The target is a phage gp6-like head-tail connector protein, or possibly one domain of it. Proteins of this family help join the viral head to the tail.

Target sequence: MKMNATLFAQTKRQLDITWSDSDTDKKVKQIMSSAEGIISHQLGVKNFDFSEPGMENTLYHALCLYLWNNVELKTYYENYGELIQQTRAKHEVERMENADV

The site lies near the target's C-terminal end. It comprises one face of a helix, from E82 to E97, and the loop that follows it, including A99, D100 and V101. Acidic residues (E82, E92, E97) and basic ones (R88, K90, R95) are interspersed with the nonpolar A89, V93 and M96, while Q85 and Q86 add a polar patch near E82.

The binder is a 76-residue minibinder. Its helix 2 and helix 3, with the loop between them, face this site.

Starting binder sequence: MSSEELYEELMSLIDEAIEVAEEKIERVKSEAKRALYKSALEFLNDVRPHVRRDRSEDRYRRMMKIMRQFLRLLKR

Predicted starting complex, target first:
Amino acid sequence: MKMNATLFAQTKRQLDITWSDSDTDKKVKQIMSSAEGIISHQLGVKNFDFSEPGMENTLYHALCLYLWNNVELKTYYENYGELIQQTRAKHEVERMENADV
Amino acid sequence: MSSEELYEELMSLIDEAIEVAEEKIERVKSEAKRALYKSALEFLNDVRPHVRRDRSEDRYRRMMKIMRQFLRLLKR
């Protein structure tokens, strides 16, 4: 599956993966796909480019690290829940700004 | 302002936003606008239980800034 090459390189760097092999790359890509789904849902965004610097990038890579190390999502939400809600609030503001009310 | 005072002010802003969103849901005539306010209400109900005590002033102030902007837009 074609992934954002920039995001893939970022993710491997964040996971401290300095090697390349088929099994490792496949696992990283599966984690990236899962993280994209989870964070997109949490932030209320669609087709967002997570490779861009910002809170979204931070949240995405943190989730990848948790998934890579088999840490429960509950722990991720306990540690990042406030940042998730702050980031989602930003996107909700943008949605309201773009709406004609 | 102390952290506790900022917490209470943030919770008050969220509660006011909830009241405004509920009022708008009942008053708007467009289903598109009603759906917009229902989505806002769902977000507000999701965020409220995640606001914790004993957080840094900076965390509260960032969220308060966003919530004040959100509240202004809801009242539009």
């Amino acid at each position: 599956m074609k992934m954002n090459a920039t995001l893939f390189a970022q993710t491997k760097r964040q996971l401290d993966i300095t090697w390349s092999d088929s099994d490792t790359d496949k696992k990283v890509k599966q984690i990236m796909s899962s993280a994209e789904g989870i964070i997109s849902h949490q932030l209320g965004v669609k087709n967002f480019d997570f490779s861009e610097p910002g809170m979204e990038n931070t949240l995405y890579h943190a989730l990848c690290l948790y998934l890579w190390n088999n840490v429960e999502l509950k722990t991720y939400y306990e540690n990042y829940g406030e940042l998730i809600q702050q980031t989602r609030a930003k996107h909700e503001v943008e949605r309201m700004e773009n709406a004609d009310v | 302002m102390s952290s506790e005072e900022l917490y209470e002010e943030l919770m008050s802003l969220i509660d006011e936003a909830i009241e405004v969103a509920e009022e708008k849901i009942e008053r708007v005539k467009s289903e598109a606008k009603r759906a917009l306010y229902k989505s806002a209400l769902e977000f507000l109900n999701d965020v409220r239980p995640h606001v914790r005590r004993d957080r840094s002033e900076d965390r509260y102030r960032r969220m308060m800034k966003i919530m004040r902007q959100f509240l202004r837009l809801l009242k539009r």

All structures described here are predictions, and the binding outcomes were derived from scores of those modelled interfaces, not from experiments. Each step was compared with the best design so far.

Step 1: A32K and R55N

Two substitutions were made in the starting design. A32, on the binder's helix 2, had no steady contact with the target. R55, in the loop between helices 2 and 3, lay against the target's E82 and formed a salt bridge with it.

Predicted binding was stronger, and the pair was carried forward. K32 still made no steady contact, while N55 formed a hydrogen bond to E82 in place of the salt bridge. Asparagine is polar enough to keep a link to the glutamate, but the contacts do not explain the gain, nor does this step separate the two substitutions.

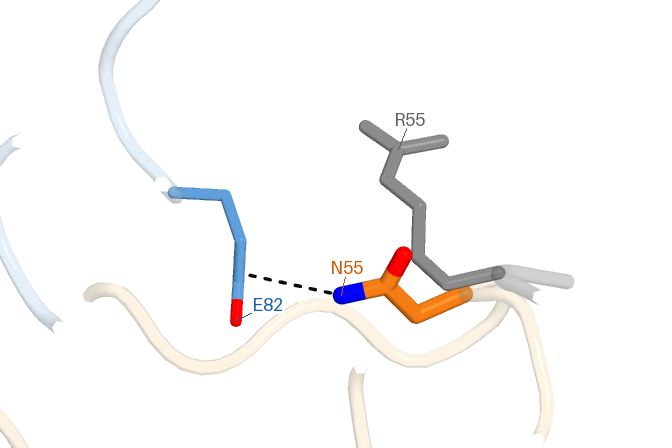
Close-up of R55N near the target's E82, with the old side chain in gray, the new one in orange and the target residue in blue. Only one of the repeated predictions is pictured each time, with dashes for its possible hydrogen bonds; only those that persist from model to model count as bonds in the text.

Step 2: L36A, H50P, F70M and R76Q

Two of the four substituted residues were nonpolar contacts: L36 on helix 2 lay against the target's M96 and A99, and F70 on helix 3 covered E92, V93 and M96. H50, at the end of helix 2, only grazed Q85. R76, in the C-terminal loop, used its side chain to hydrogen-bond to the backbone of M96.

The variant ranked lower, and the best design so far was kept. A36 still met R95 and M96, but M70 no longer reached E92, and Q76 merely grazed D100 without the old hydrogen bond. K32 and K33 picked up contacts around the target's loop. The smaller side chain at 36 and the lost hydrogen bond at 76 may both have contributed, but the four effects cannot be separated.

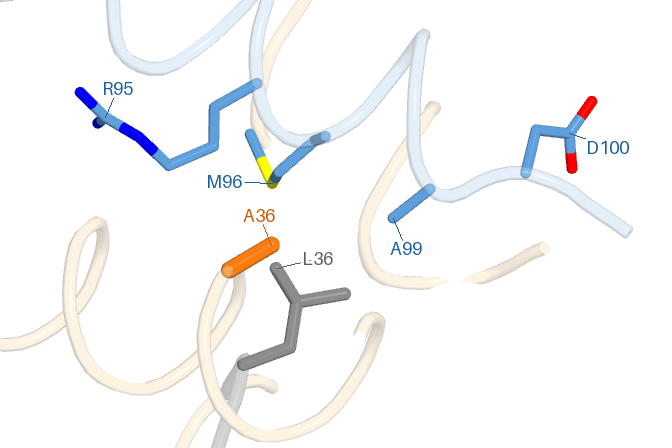
Close-up of L36A with the target's R95, M96, A99 and D100.

Step 3: V51T, F70M, L74V and R76Y

V51, in the loop after helix 2, made no steady contact. F70 again covered the target's E92, V93 and M96, L74 on helix 3 rested against M96, and R76 hydrogen-bonded to the backbone of M96.

This combination was predicted to bind far more weakly and was set aside. The model did not place the variant reliably, so its new contacts cannot be read. Three of the substitutions altered side chains that met the target around M96, which may be why the interface was lost, though no single one can be blamed.

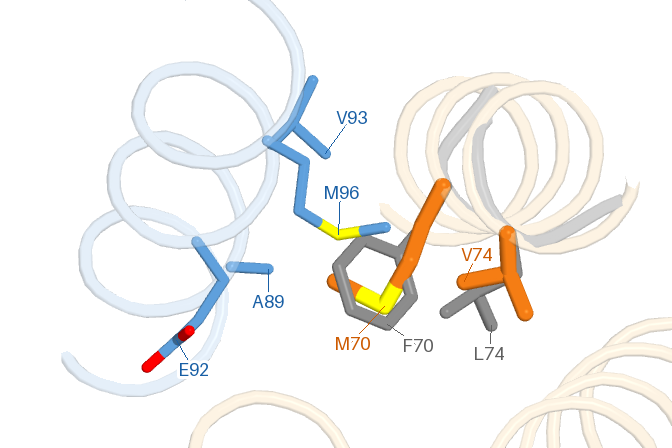
Close-up of F70M and L74V with the target's A89, E92, V93 and M96.

Step 4: M63S

This step changed one residue. M63, on helix 3 of the binder, sat against the target's Q86 and A89.

Predicted binding was weaker, so M63 stayed. S63 had no steady contact with the target, and a new contact between the binder's Y37 and M96 did not make up for it. Serine is small and polar, and probably could not replace the nonpolar surface that methionine offered to A89.

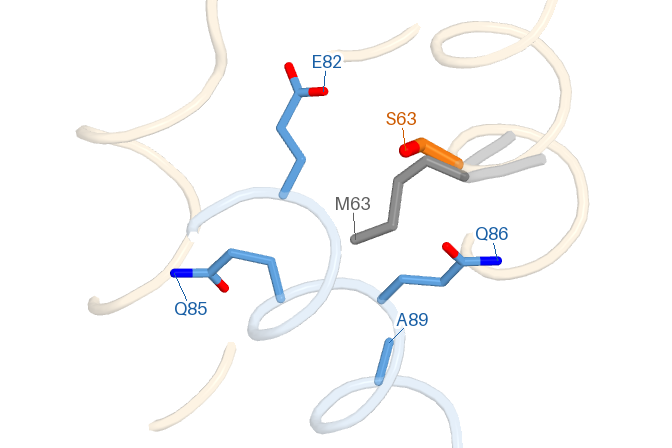
Close-up of M63S with the target's E82, Q85, Q86 and A89.

Step 5: D46Y, V47L, R62H and Q69K

On helix 2, D46 formed a salt bridge with the target's R88, and its neighbor V47 lay against Q85. On helix 3, R62 grazed Q86, while Q69 touched V93 and hydrogen-bonded to E97.

The modelled interaction got weaker, and none of the four was kept. Y46 lost the salt bridge and only skimmed Q42 and Q85. The other three kept or extended their contacts: L47 stayed on Q85, H62 settled against Q86, and K69 formed a salt bridge with E97. The loss of the D46 charge pair is therefore a plausible cause, but this step does not isolate it.

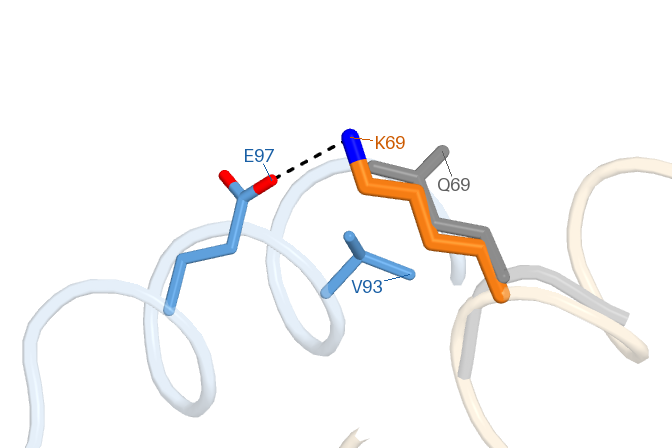
Close-up of Q69K with the target's V93 and E97.

Step 6: R59K, Q69I, L73I and L74N

All four substitutions fell on helix 3 of the binder. R59 lay against the target's E82; Q69 touched V93 and hydrogen-bonded to E97; L73 covered V93, M96 and E97; and L74 rested on M96.

The design ranked far lower and was not carried forward. K59 kept its place by E82 and formed a salt bridge there. I69, however, lost the hydrogen bond to E97, I73 kept only E97, and N74 scarcely met M96. L36 and F70 also lost some of their contacts. Placing a polar asparagine beside the nonpolar M96 probably did not help, but the share of each substitution is unknown.

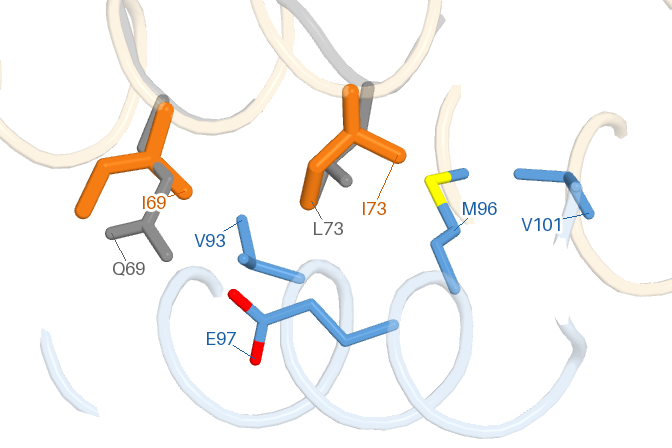
Close-up of L73I and Q69I with the target's V93, M96, E97 and V101.

Step 7: V47L

V47L was now tried alone. V47, on helix 2, lay against the target's Q85.

Predicted binding was essentially unchanged, and V47 was retained. L47 kept the contact with Q85, while Y37 and M63 gained contacts with M96 and Q85 respectively. Valine and leucine are both nonpolar and differ little in size, which fits the similar result.

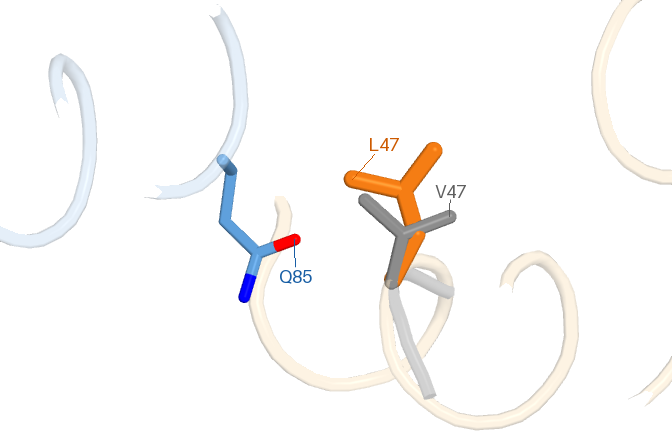
Close-up of V47L with the target's Q85.

Step 8: N55M

The loop residue N55, introduced in step 1, was replaced on its own. Its contact was the hydrogen bond to the target's E82.

The variant was predicted to bind more weakly, so N55 remained. M55 made no steady contact with the target, although H50 came to rest against Q85. Methionine's nonpolar side chain cannot supply the hydrogen bond that asparagine made to the charged E82, a likely reason for the drop.

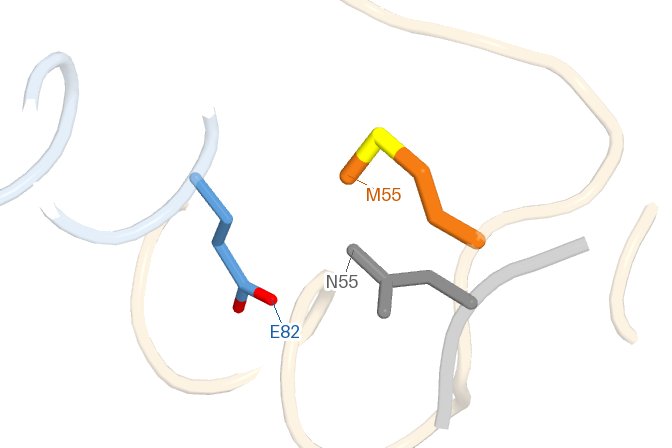
Close-up of N55M with the target's E82.

Step 9: F43K and F70M

This step altered two aromatic residues, one on each helix. F43, on helix 2, sat against the target's R88, A89 and E92; F70, on helix 3, covered E92, V93 and M96.

Predicted binding was much reduced, and both phenylalanines were kept. The model gave no trustworthy placement for the variant, so no new contacts can be described. K43 would bring a positive charge to a spot next to R88 in place of a nonpolar ring, which may have been unfavorable, but F70M changed at the same time.

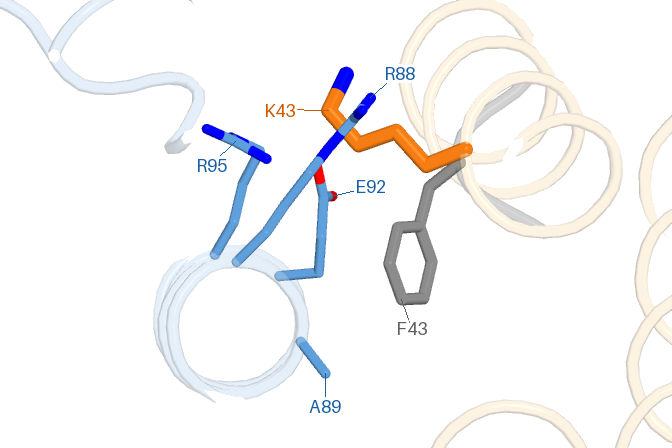
Close-up of F43K, with the variant laid onto the earlier design's pose, and the target's R88, A89, E92 and R95.

Step 10: F70L and R76W

F70 held its place over the target's E92, V93 and M96, and R76 hydrogen-bonded to the backbone of M96.

The pair ranked lower than the best design so far, which stood unchanged. L70 kept only V93, and W76 made no steady contact. Some contacts appeared elsewhere, including a hydrogen bond from S39 to E92, while others vanished, among them that of L36 with M96. Leucine is smaller than phenylalanine and probably covered less of the site, though the loss at position 76 may matter as much.

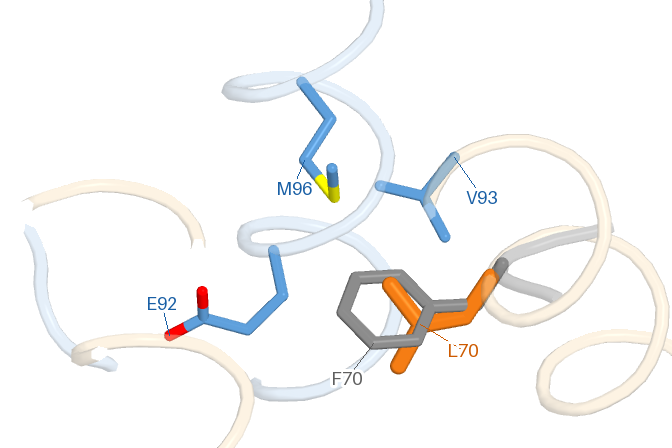
Close-up of F70L with the target's E92, V93 and M96.

Step 11: S39N, V47L, R52K and R62T

S39 on helix 2 came only lightly near the target's E92, and V47 lay against Q85. R52, in the loop, skimmed E78, and R62 on helix 3 skimmed Q86.

Predicted binding was improved, and all four substitutions entered the best design so far. N39 formed a hydrogen bond to E92, L47 stayed on Q85, K52 grazed E82, and T62 settled against Q86. Y37 also met M96, and D46 hydrogen-bonded to Q85. V47L had made no difference alone, so the gain more likely involves the other three. Asparagine's polar side chain suits the charged E92, but its contribution was not isolated.

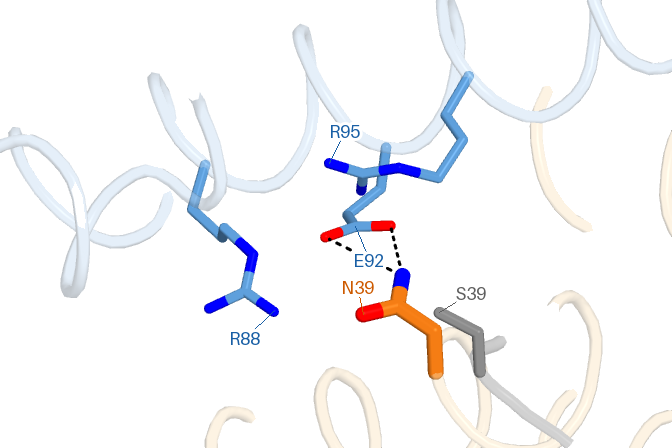
Close-up of S39N with the target's R88, E92 and R95.

Step 12: Q69K

Q69K, part of the set in step 5, was tested by itself. Q69 touched the target's V93 and hydrogen-bonded to E97.

The modelled interaction held level, and Q69 was kept. K69 touched both V93 and E97 and formed a salt bridge with E97, and M63 met Q86. Glutamine and lysine can each pair with the negatively charged E97, which may be why the exchange was neutral. With V47L also neutral alone, the decline in step 5 more likely involved D46Y, R62H or the combination.

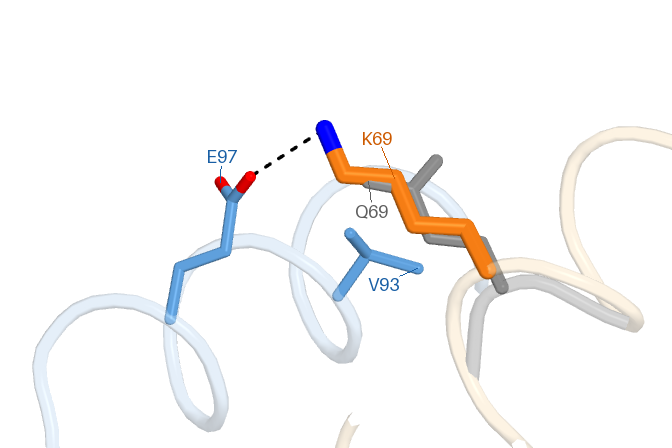
Close-up of Q69K, tested alone, with the target's V93 and E97.

Step 13: T62Y and F70W

Both substitutions introduced a larger aromatic side chain on helix 3. T62 lay against the target's Q86, and F70 covered E92, V93 and M96.

Predicted binding was far weaker, and neither was adopted. Y62 touched Q86 and the target's own M55, but W70 lost M96, and L73 no longer met V93. Tryptophan is bulkier than phenylalanine and may not have fitted the same space, though T62Y could also have caused harm.

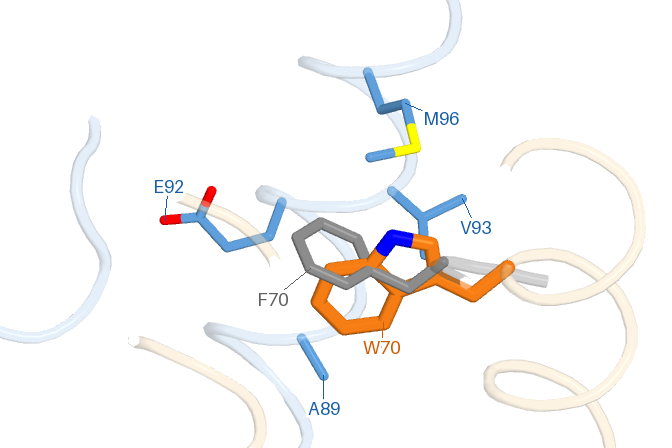
Close-up of F70W with the target's A89, E92, V93 and M96.

Step 14: S56T

S56, in the loop before helix 3, had no steady contact with the target.

The change left predicted binding about where it was, and S56 stayed. T56 made no steady contact either, though the hydrogen bond between D46 and Q85 disappeared. Serine and threonine are chemically alike, so a neutral result at a position away from the target is unsurprising.

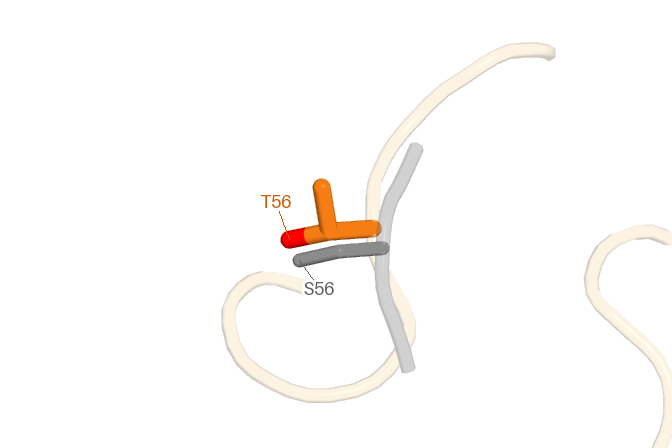
Close-up of S56T, where no target residue is close enough to be drawn.

Step 15: R59F

A single substitution was made at the start of helix 3, where R59 formed a salt bridge with the target's E82.

The new design was predicted to bind more tightly and became the best design so far. F59 gave up the salt bridge but lay against E82, Q85 and Q86. H50 came to rest on Q85, and S56 formed hydrogen bonds to E82 through both its backbone and its side chain, while D46 lost its bond to Q85. The broad aromatic ring probably covered more of this patch than arginine had.

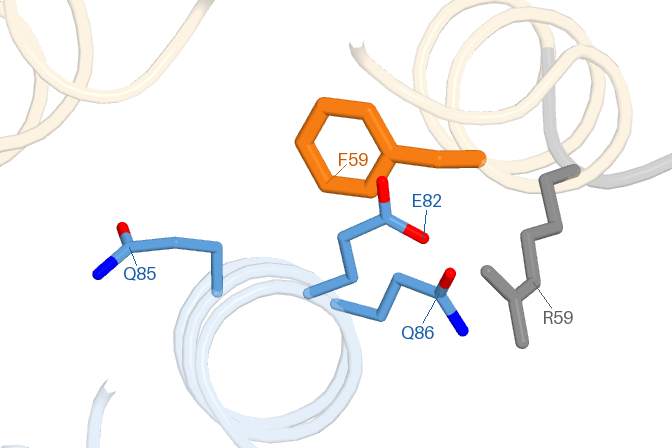
Close-up of R59F with the target's E82, Q85 and Q86.

Step 16: Y37W, L47Q, F59R and R76M

Y37 on helix 2 lightly met the target's M96 and V101, and L47 lay against Q85. F59 covered E82, Q85 and Q86. R76 hydrogen-bonded to the backbone of M96 and rested on V101.

The four together ranked far lower, and the best design so far was left as it was. W37 settled on M96 and Q47 hydrogen-bonded to the backbone of Q85, but R59 kept only E82, and M76 made no steady contact. L36 lost R95 and M96, and the backbone hydrogen bond of S56 to E82 was gone. Restoring arginine at 59 undid the change of step 15, a likely part of the fall; the remainder cannot be assigned.

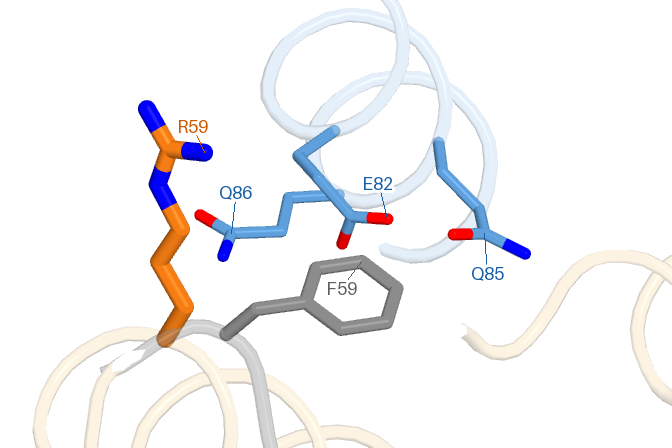
Close-up of F59R with the target's E82, Q85 and Q86.

The final design

The overall best was the design from step 15. It carries A32K, S39N, V47L, R52K, R55N, R59F and R62T, and its predicted binding is far stronger than that of the starting design. The model places its interface with confidence.

Final binder sequence: MSSEELYEELMSLIDEAIEVAEEKIERVKSEKKRALYKNALEFLNDLRPHVKRDNSEDFYRTMMKIMRQFLRLLKR

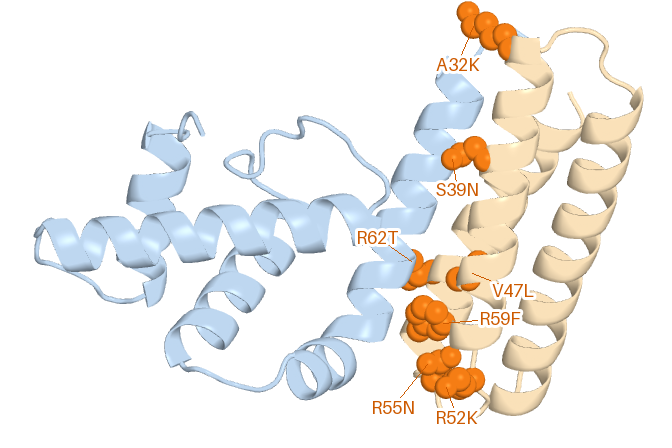
The whole final complex, with the target in pale blue, the binder in pale orange and the side chains that differ from the start as orange spheres.

What this target wants from a binder

The predictions favor a nonpolar core over the target's A89, V93 and M96. In the binder, F43, M63 and F70 supply much of it, with L36, L73 and L74 around M96. The case for M63 is the clearest, since serine alone weakened predicted binding. At 70, methionine, leucine and tryptophan all appeared in designs that ranked lower, which favors phenylalanine, but always alongside other substitutions. The evidence for F43 and the three leucines is likewise from combinations.

Near E82, Q85 and Q86, the predictions favor an aromatic ring at 59: phenylalanine outranked arginine when changed alone. At 55 a small polar residue looks best, since asparagine outranked methionine directly, though its advantage over arginine was seen only together with A32K. Position 47 accepts valine or leucine equally.

At the edges, polar partners suit the target's charges. Glutamine and lysine served equally at 69, facing E97, and asparagine at 39, facing E92, belonged to an improved set. Arginine at 76 is worth keeping for its hydrogen bond to the backbone of M96, since glutamine, tyrosine, tryptophan and methionine all came with losses, though never alone. What the predictions advise against is trimming or adding polarity to the nonpolar core, and, more tentatively, giving up the acidic residue at 46, which can pair with R88.